Scientist: The target is peptide deformylase from Bacillota: MALREIRLSDDPILRKKSKEITEITDRIKILLDDMIDTMNEAEGVGLAAPQVGVLRRAVVIDVGEGPIKLINPVITEMKGEEIDIEGCLSVPNRSGTVSRPQWVKVRYLDENGKEKVLEGTGLLARAICHEIDHLEGILYIDKIIEEVEIEEKNLSDEV

The starting nanobody, numbered sequentially along its chain, is: QVQLVESGGGLVQAGGSLRLSCAASGFTSSIYAMAWFRRAPGKEREFVAAISLPQRRTFYTDSVKGRFTISRDHAKNTVSLQMNSLRPEDTAVYYCAAAGFGGRVTALESYHYWGQGTRVTVSA

Predicted starting complex, target first:
């Protein structure tokens, strides 16, 4: 297992669309394991392959029930709306409020190629939407309703 | 509206113990971590300890490992910091904080909600 470099928002790779995974090779399985290790080292809740420099439609998420590996995830249904603060490992100096569905249904393949369906609410729904946006080259900063400022005084004086 | 209220600070002799508490209210579904930071006089705020709310993983800065324990009381909706074997260099204002979605749990910039702080003084 290897840690991978998390790409930051000025890297143009984060603005590209990721390609569908048509064959789940050993390299894809290693990528998913590396993404989990990288997410955990960064202390995050989710990570998408473009954030580690790979333009493939792979996502990992862990909201407390262990990591989930999602290949070619597609949101098939969404309900409700919740506005809450988001940040991103790739955008370390900003945060802002973003509207997301309160509930989503997502279809995806696991690492063995089996079709799965997952329903998520709350934090999980937000994580799913956030990570799938990365596969489209969309960052949460594109969807900010109200920016939450981190005052430089607080970072320099109080950090 | 998220509100955090610290309590439990005070004066204690070196080698002693204190227990800090943080009462939390108004949490949204996107709050995923709570933490303690501290600021000594003339110093910048530094990370002390954190707990991820869904996974209940705990994190500590090296200087407090084995002496400090962060815990969550779900029934009282509080997060506590048990501080044992206190040293004069632990003297600081201690702040409770909560993180929204997406950031690193040990990083200051991940924390968007802050309490007003509680002072801890450790005398030699």
């Amino acid at each position: 297992m290897a840690l991978r470099e998390i790409r930051l928002s000025d890297d143009p790779i984060l603005r590209k669309k990721s390609k569908e995974i048509t064959e789940i090779t050993d390299r894809i399985k290693i990528l998913l394991d590396d993404m989990i290790d990288t997410m955990n080292e960064a202390e995050g809740v989710g990570l998408a392959a473009p954030q580690v420099g790979v333009l493939r439609r792979a996502v990992v998420i862990d909201v407390g029930e262990g990591p989930i590996k999602l290949i070619n995830p597609v949101i098939t249904e969404m309900k409700g709306e919740e506005i809450d603060i988001e940040g991103c490992l790739s955008v370390p100096n900003r945060s802002g409020t973003v509207s997301r569905p309160q509930w989503v249904k997502v279809r995806y393949l696991d690492e063995n190629g089996k079709e799965k369906v997952l329903e998520g609410t709350g934090l999980l729904a937000r994580a799913i939407c956030h990570e799938i946006d990365h596969l489209e080259g969309i960052l949460y900063i594109d969807k900010i309703i109200e920016e939450v400022e981190i005052e430089e005084k607080n970072l320099s004086d109080e950090v | 509206q998220v509100q955090l209220v610290e309590s439990g600070g005070g004066l204690v002799q070196a080698g002693g113990s204190l227990r800090l508490s943080c009462a939390a209210s108004g949490f949204t579904s996107s709050i995923y971590a709570m933490a303690w930071f501290r600021r000594a006089p003339g110093k910048e705020r530094e990370f002390v300890a954190a707990i991820s709310l869904p996974q209940r993983r705990t994190f500590y800065t090296d200087s407090v490992k084995g002496r400090f324990t962060i815990s969550r009381d779900h029934a009282k909706n509080t997060v506590s910091l048990q501080m044992n074997s206190l040293r004069p260099e632990d003297t600081a204002v201690y702040y409770c904080a909560a993180a929204g979605f997406g950031g690193r749990v040990t990083a200051l910039e991940s924390y968007h909600y802050w309490g007003q702080g509680t002072r801890v003084t450790v005398s030699a």

Colleague: All structures and binding changes here are computed predictions, not measurements.

Scientist: Binder Tyr32 rests on target Val45, and binder Gly102 hydrogen-bonds to target Leu89, backbone to backbone. Does mutating tyrosine 32 to glutamine and glycine 102 to phenylalanine strengthen binding?

Colleague: No, predicted binding weakens greatly, so the starting design stays. No reliable pose emerges. Perhaps a ring cannot fit where the backbones meet.

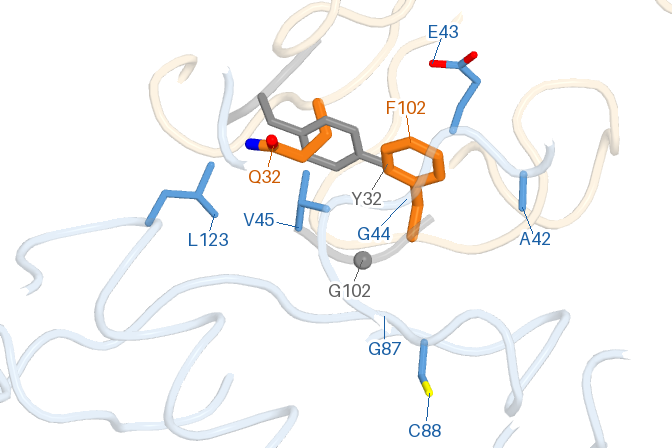
Glycine 102 to phenylalanine and tyrosine 32 to glutamine, old side chains gray and new orange, with target residues including Val45 and Gly87 in blue. Each close-up shows one of several predicted models, with close polar atoms joined by dashes; the text follows the consensus of the predictions, so the two can differ.

Scientist: Binder Gln55 bonds to target Asp62's backbone, while binder His112 contacts target Ile85 and Ser95. Does glutamine 55 to serine with histidine 112 to glutamate enhance binding?

Colleague: No, it sharply reduces modelled binding and leaves the pose uncertain. Serine may be too short, and this acidic target may repel glutamate.

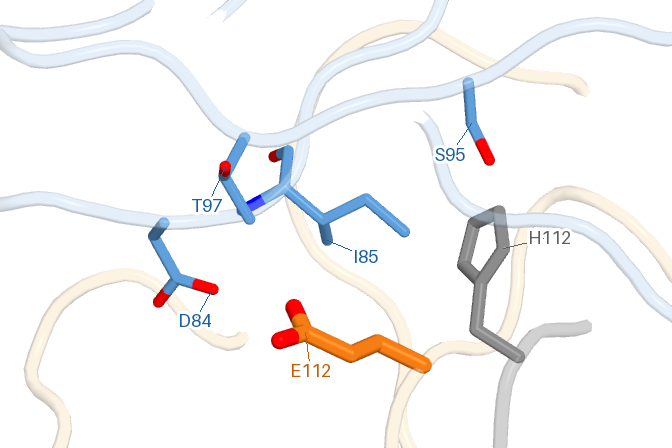
Histidine 112 to glutamate, near target Ile85 and Ser95.

Scientist: Binder Ser29 hydrogen-bonds to target Glu82, and binder Gly103 grazes target Glu43 and Leu89. With serine 29 to aspartate and glycine 103 to proline, does the variant bind less well?

Colleague: Yes, it is predicted to, and its placement is unclear. Aspartate could repel Glu82, or proline could distort the CDR3 loop.

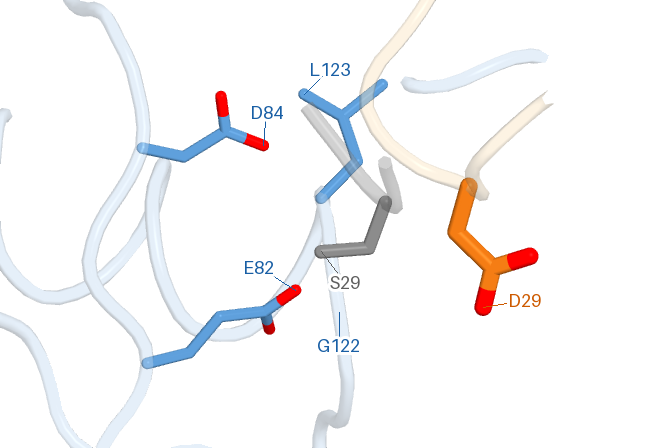
Serine 29 to aspartate, near target Glu82 and Asp84.

Scientist: Binder Thr106 hydrogen-bonds to target Glu43, as Ser29 does to Glu82. Does serine 29 to tyrosine with threonine 106 to serine bring stronger binding?

Colleague: Yes, computed binding strengthens, making this the best design so far. Tyr29 lies against target Ile83, Asp84, Ile85 and Thr97, while Ser106 has no stable contact here. The ring's broad packing probably helps, though neither mutation is tested alone.

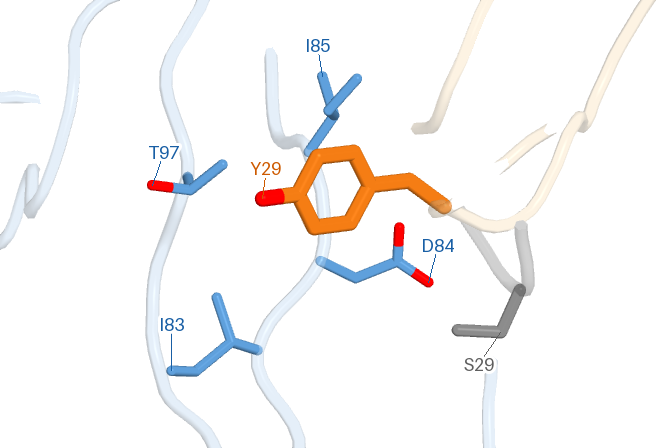
Serine 29 to tyrosine beside target Ile83, Asp84, Ile85 and Thr97, with the old binder overlaid on the new pose.

Scientist: Binder Phe101 nestles among target Val45, Glu86, Leu123, Arg126, Ala127 and His130, next to Gly102's backbone bond. Does phenylalanine 101 to isoleucine with glycine 102 to valine improve on our new best?

Colleague: No, predicted binding falls steeply. Ile101 shifts toward target Ile85 and Ser95, and Val102 touches target Gly44 and Val45 but loses the backbone bond. These branched side chains seem to unseat the loop.

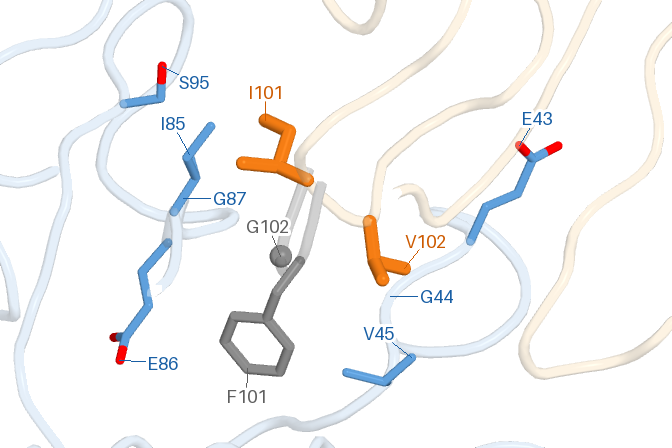
Phenylalanine 101 to isoleucine and glycine 102 to valine, near target Val45, Ile85 and Ser95.

Scientist: Binder Tyr32 now touches target Leu123, and binder Leu108 skims target Ile150. Does tyrosine 32 to phenylalanine with leucine 108 to tyrosine weaken binding?

Colleague: No, modelled binding is about equal, so neither is kept. Phe32 meets target Val45, and Tyr108 lies along target Ile150 through Lys153, hydrogen-bonding to the backbone. The contacts don't explain why nothing is gained.

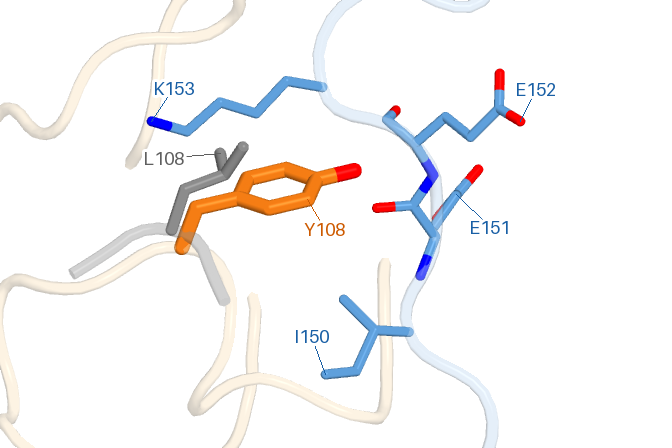
Leucine 108 to tyrosine, beside target Ile150 through Lys153.

Scientist: Take binder Gly102 and Leu108 again, at target Leu89 and Ile150. Does glycine 102 to alanine with leucine 108 to isoleucine strengthen binding?

Colleague: No, predicted binding is far weaker. Ala102 touches target Val45 but loses its backbone bond, and Ile108 makes no lasting contact. Neighbouring Phe101 loses target Val45, Leu123 and its bond to Gly87. Even a methyl group at 102 may be too much.

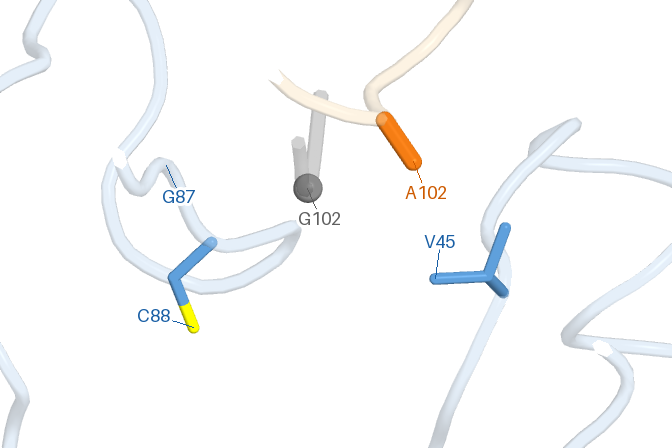
Glycine 102 to alanine, near target Val45, Gly87 and Cys88.

Scientist: Binder Tyr29 covers the target's Ile83 patch, and binder Glu109 touches target Pro92 and Ile150. Does tyrosine 29 to serine with glutamate 109 to glycine enhance binding?

Colleague: No, it reduces computed binding. Ser29 returns to target Glu82, and Gly109 only brushes the surface. The restored hydrogen bond apparently cannot replace the lost packing.

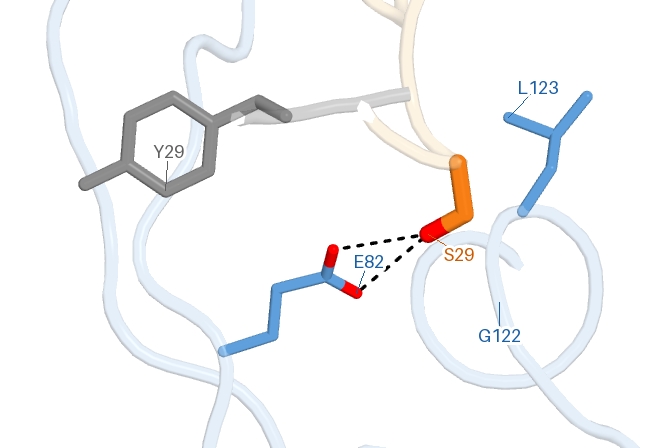
Tyrosine 29 to serine near target Glu82, with the old binder overlaid on the new pose.

Scientist: Binder Ser52 has no consistent partner, and binder Val105 leans on target Glu43. With serine 52 to asparagine and valine 105 to proline, does the variant bind less well?

Colleague: No, it is predicted to bind better, and both mutations carry forward. Pro105 stays on Glu43, Asn52 grazes target Glu43 and Val45, and binder Gln55 gains a bond to target Gly44's backbone. Proline may steady CDR3, or asparagine may reposition CDR2.

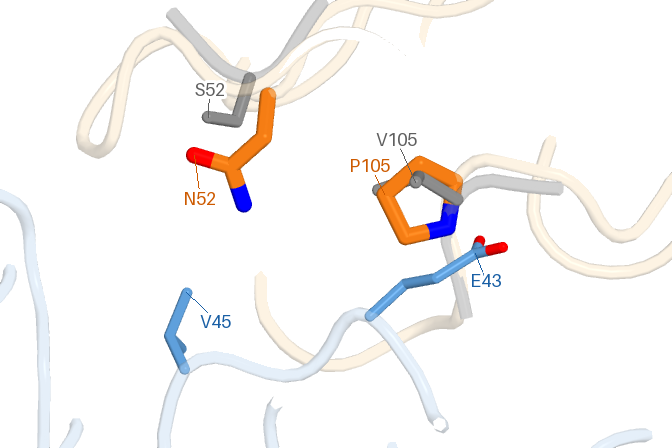
Valine 105 to proline and serine 52 to asparagine, near target Glu43 and Val45.

Scientist: Binder Tyr29 still covers its patch, and Glu109 touches target Pro92. Does tyrosine 29 to lysine with glutamate 109 to leucine beat the best design so far?

Colleague: No, modelled binding weakens. Leu109 reaches target Asn93 and Ile150, but Lys29 finds no steady partner, and binder Ser30 loses its bonds to target Asp84. Losing the ring is again a plausible cause.

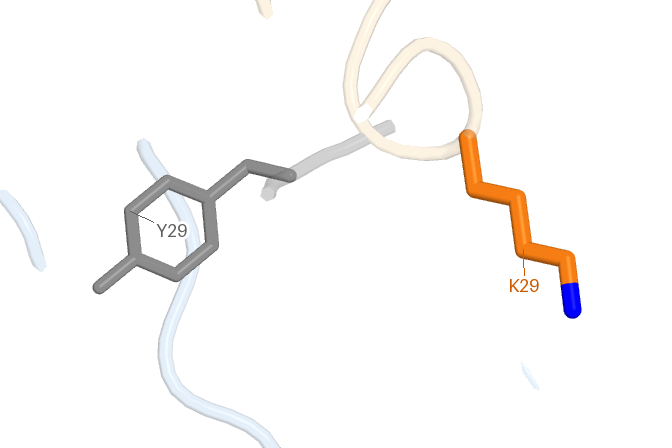
Tyrosine 29 to lysine, with the old binder overlaid on the new pose.

Scientist: Binder Asn52 lightly touches target Glu43 and Val45, and binder Tyr113 rests on target Ile85. Does asparagine 52 to aspartate with tyrosine 113 to proline enhance binding?

Colleague: No, predicted binding drops greatly. Neither new residue holds a contact. Aspartate may be repelled by Glu43, while proline removes aromatic packing and could strain the loop's base.

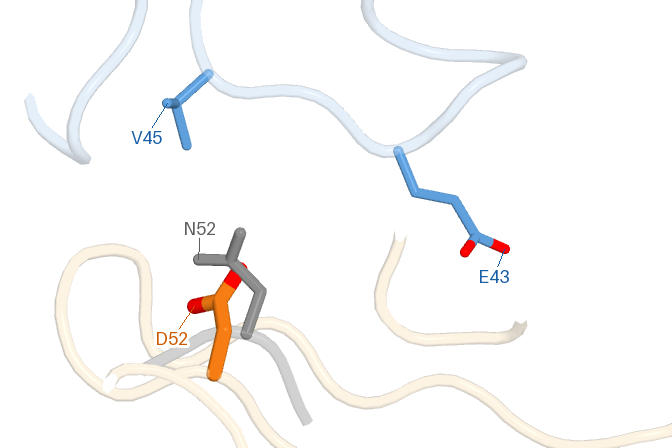
Asparagine 52 to aspartate, near target Glu43 and Val45.

Scientist: Binder Pro54 touches target Val63 and Leu123, and binder Gln55 bonds to the target backbone at Gly44 and Asp62. Does proline 54 to histidine with glutamine 55 to arginine weaken binding?

Colleague: Yes, computed binding is weaker. Arg55 gains a salt bridge to Asp62, but His54 loses Val63, and contacts with target Pro92 and Ile85 diminish. The new charge pair may not repay the disturbed packing.

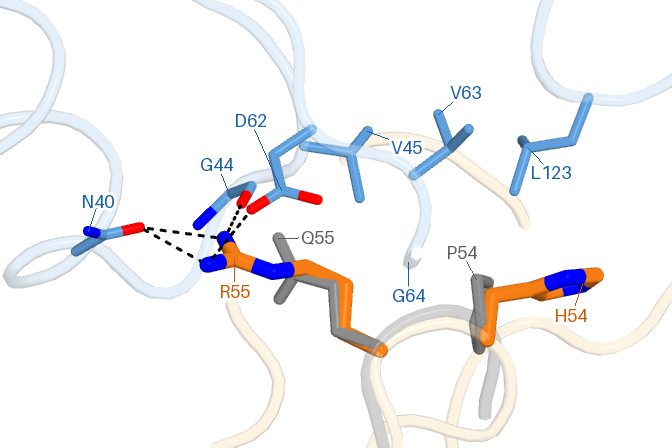
Glutamine 55 to arginine and proline 54 to histidine, near target Asp62, Val63 and Leu123.

Scientist: Binder Phe101 occupies its pocket, and binder Arg104 lies on target Ala42 and Glu43. Does phenylalanine 101 to glutamate with arginine 104 to glutamate bring stronger binding?

Colleague: No, predicted binding is much weaker, with no dependable pose. Burying a charge in a largely nonpolar pocket is probably costly, as is placing an acid beside Glu43.

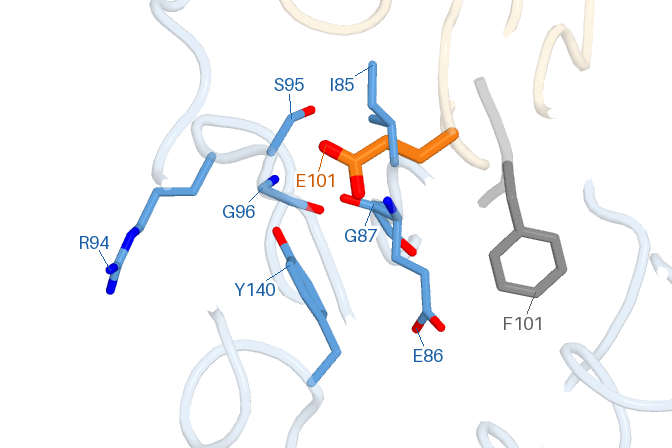
Phenylalanine 101 to glutamate near target Ile85, Glu86 and Ser95, with the variant overlaid on the earlier pose.

Scientist: Binder Glu109 touches target Pro92, and binder His112 meets target Ile85 and Val148. Does glutamate 109 to phenylalanine with histidine 112 to phenylalanine enhance binding?

Colleague: No, it reduces modelled binding. Phe109 finds target Ile150 and Leu155, and Phe112 adds target Ser95, but binder Gln55 loses target Gly44 and Val45. Extra bulk here may shift the binder elsewhere.

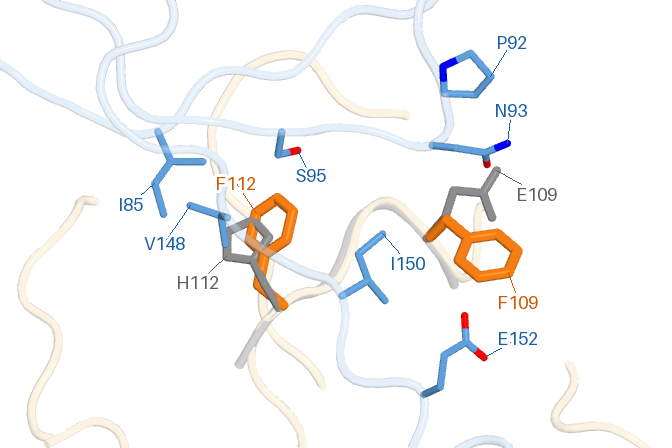
Histidine 112 to phenylalanine and glutamate 109 to phenylalanine, near target Ile85, Val148 and Ile150.

Scientist: Binder Arg104 lies against target Glu43, to which binder Ser106 now hydrogen-bonds. With arginine 104 to lysine and serine 106 to histidine, does the variant bind less well?

Colleague: Yes, far less well in the prediction, and no pose is convincing. Positive charge alone may not replace arginine's shape, or histidine may crowd Glu43.

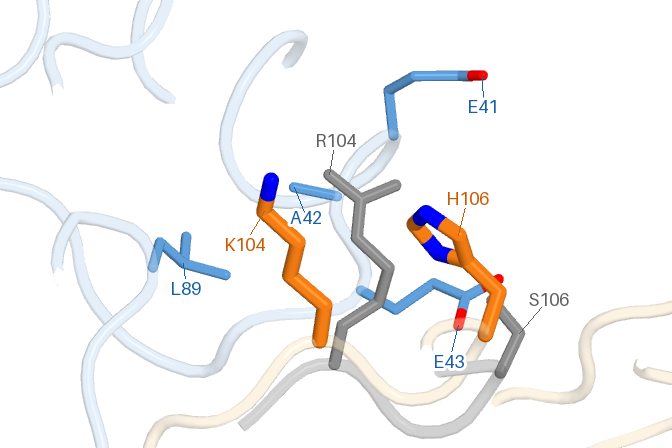
Arginine 104 to lysine and serine 106 to histidine, near target Ala42 and Glu43.

Scientist: Return to binder Phe101 in its pocket and Arg104 on target Ala42 and Glu43. Does phenylalanine 101 to serine with arginine 104 to tyrosine strengthen binding?

Colleague: No, computed binding weakens severely, and the pose is unresolved. Serine would probably leave the pocket empty, while tyrosine removes a charge suited to the acidic surroundings.

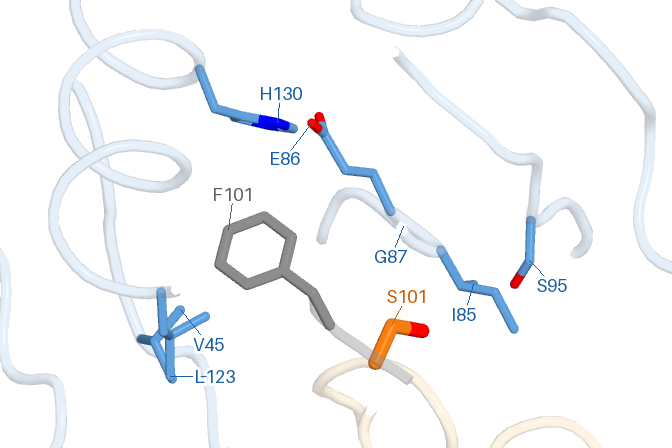
Phenylalanine 101 to serine, near target Val45, Leu123 and His130.

Scientist: Binder Tyr32 touches target Leu123, and binder Gly103 skims target Glu43 and Gly87 through Leu89. Does tyrosine 32 to phenylalanine with glycine 103 to valine enhance binding?

Colleague: Yes, it enhances predicted binding, and both are kept. Phe32 settles on target Val45, while Val103 makes only glancing contacts. Since the earlier Phe32 variant gained nothing, valine may help by stiffening the loop, but the backgrounds differ, so credit is uncertain.

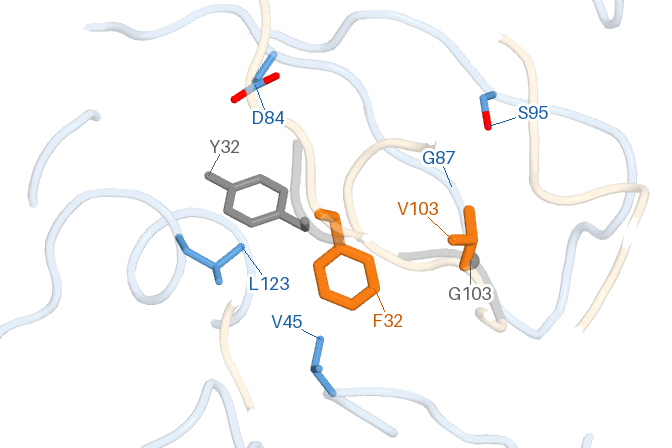
Glycine 103 to valine and tyrosine 32 to phenylalanine, near target Val45, Gly87 and Leu123.

Scientist: Binder Ala99 has no regular contact, and binder Glu109 touches target Pro92 and Asn93. Does alanine 99 to serine with glutamate 109 to glycine weaken binding?

Colleague: No, modelled binding is about the same, and neither is adopted. Ser99 stays unengaged, and Gly109 just brushes target Asn93 and Ile150. Glutamate seems dispensable here, suggesting that the earlier Gly109 variant suffered mainly from losing Tyr29.

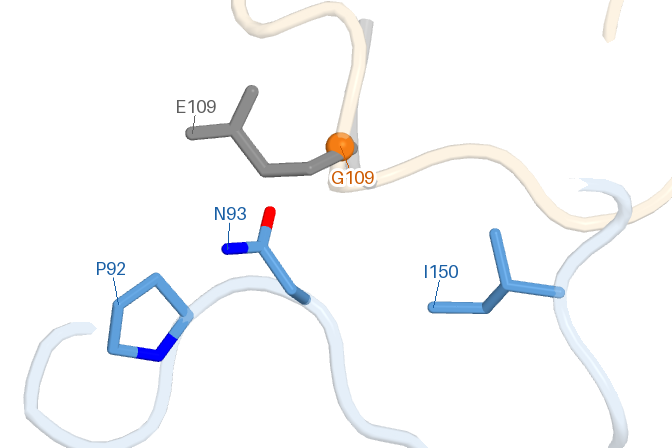
Glutamate 109 to glycine, near target Pro92, Asn93 and Ile150.

Scientist: Which design is best overall?

Colleague: The one carrying Tyr29, Phe32, Asn52, Val103, Pro105 and Ser106. It has a confidently modelled interface and is predicted to bind far better than the start: QVQLVESGGGLVQAGGSLRLSCAASGFTYSIFAMAWFRRAPGKEREFVAAINLPQRRTFYTDSVKGRFTISRDHAKNTVSLQMNSLRPEDTAVYYCAAAGFGVRPSALESYHYWGQGTRVTVSA

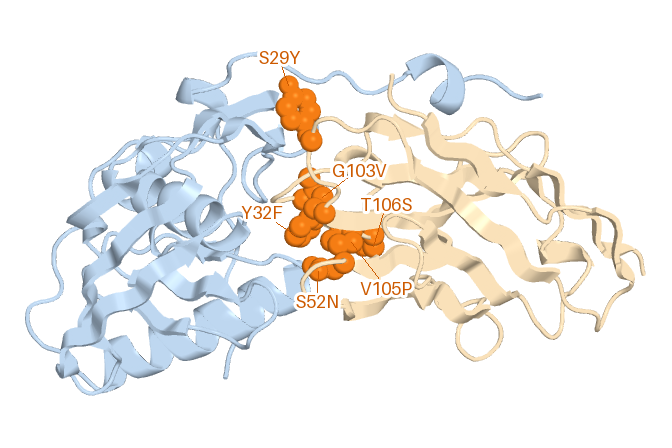
The final complex, target pale blue and binder pale orange, with side chains that differ from the start as orange spheres.

Scientist: What does this target want from a binder?

Colleague: The mutations come in pairs, so individual roles are inferred. The predictions favor a binder with phenylalanine at 101, filling the pocket around target Val45, Leu123 and His130, and glycine at 102, letting the backbones pair. Around target Glu43, they favor binder arginine at 104, proline at 105 and a small hydroxyl side chain at 106. Binder tyrosines at 29 and 113 cover the target's Ile85 strand, supported by an aromatic ring at binder position 32, valine at 103, and Pro54 and Gln55 in CDR2.

They disfavor enlarging binder position 102, removing the rings at 29 or 101, and placing acids near the target's own. Extra contacts from large rings at binder positions 108, 109 or 112 bring no predicted gain in these variants.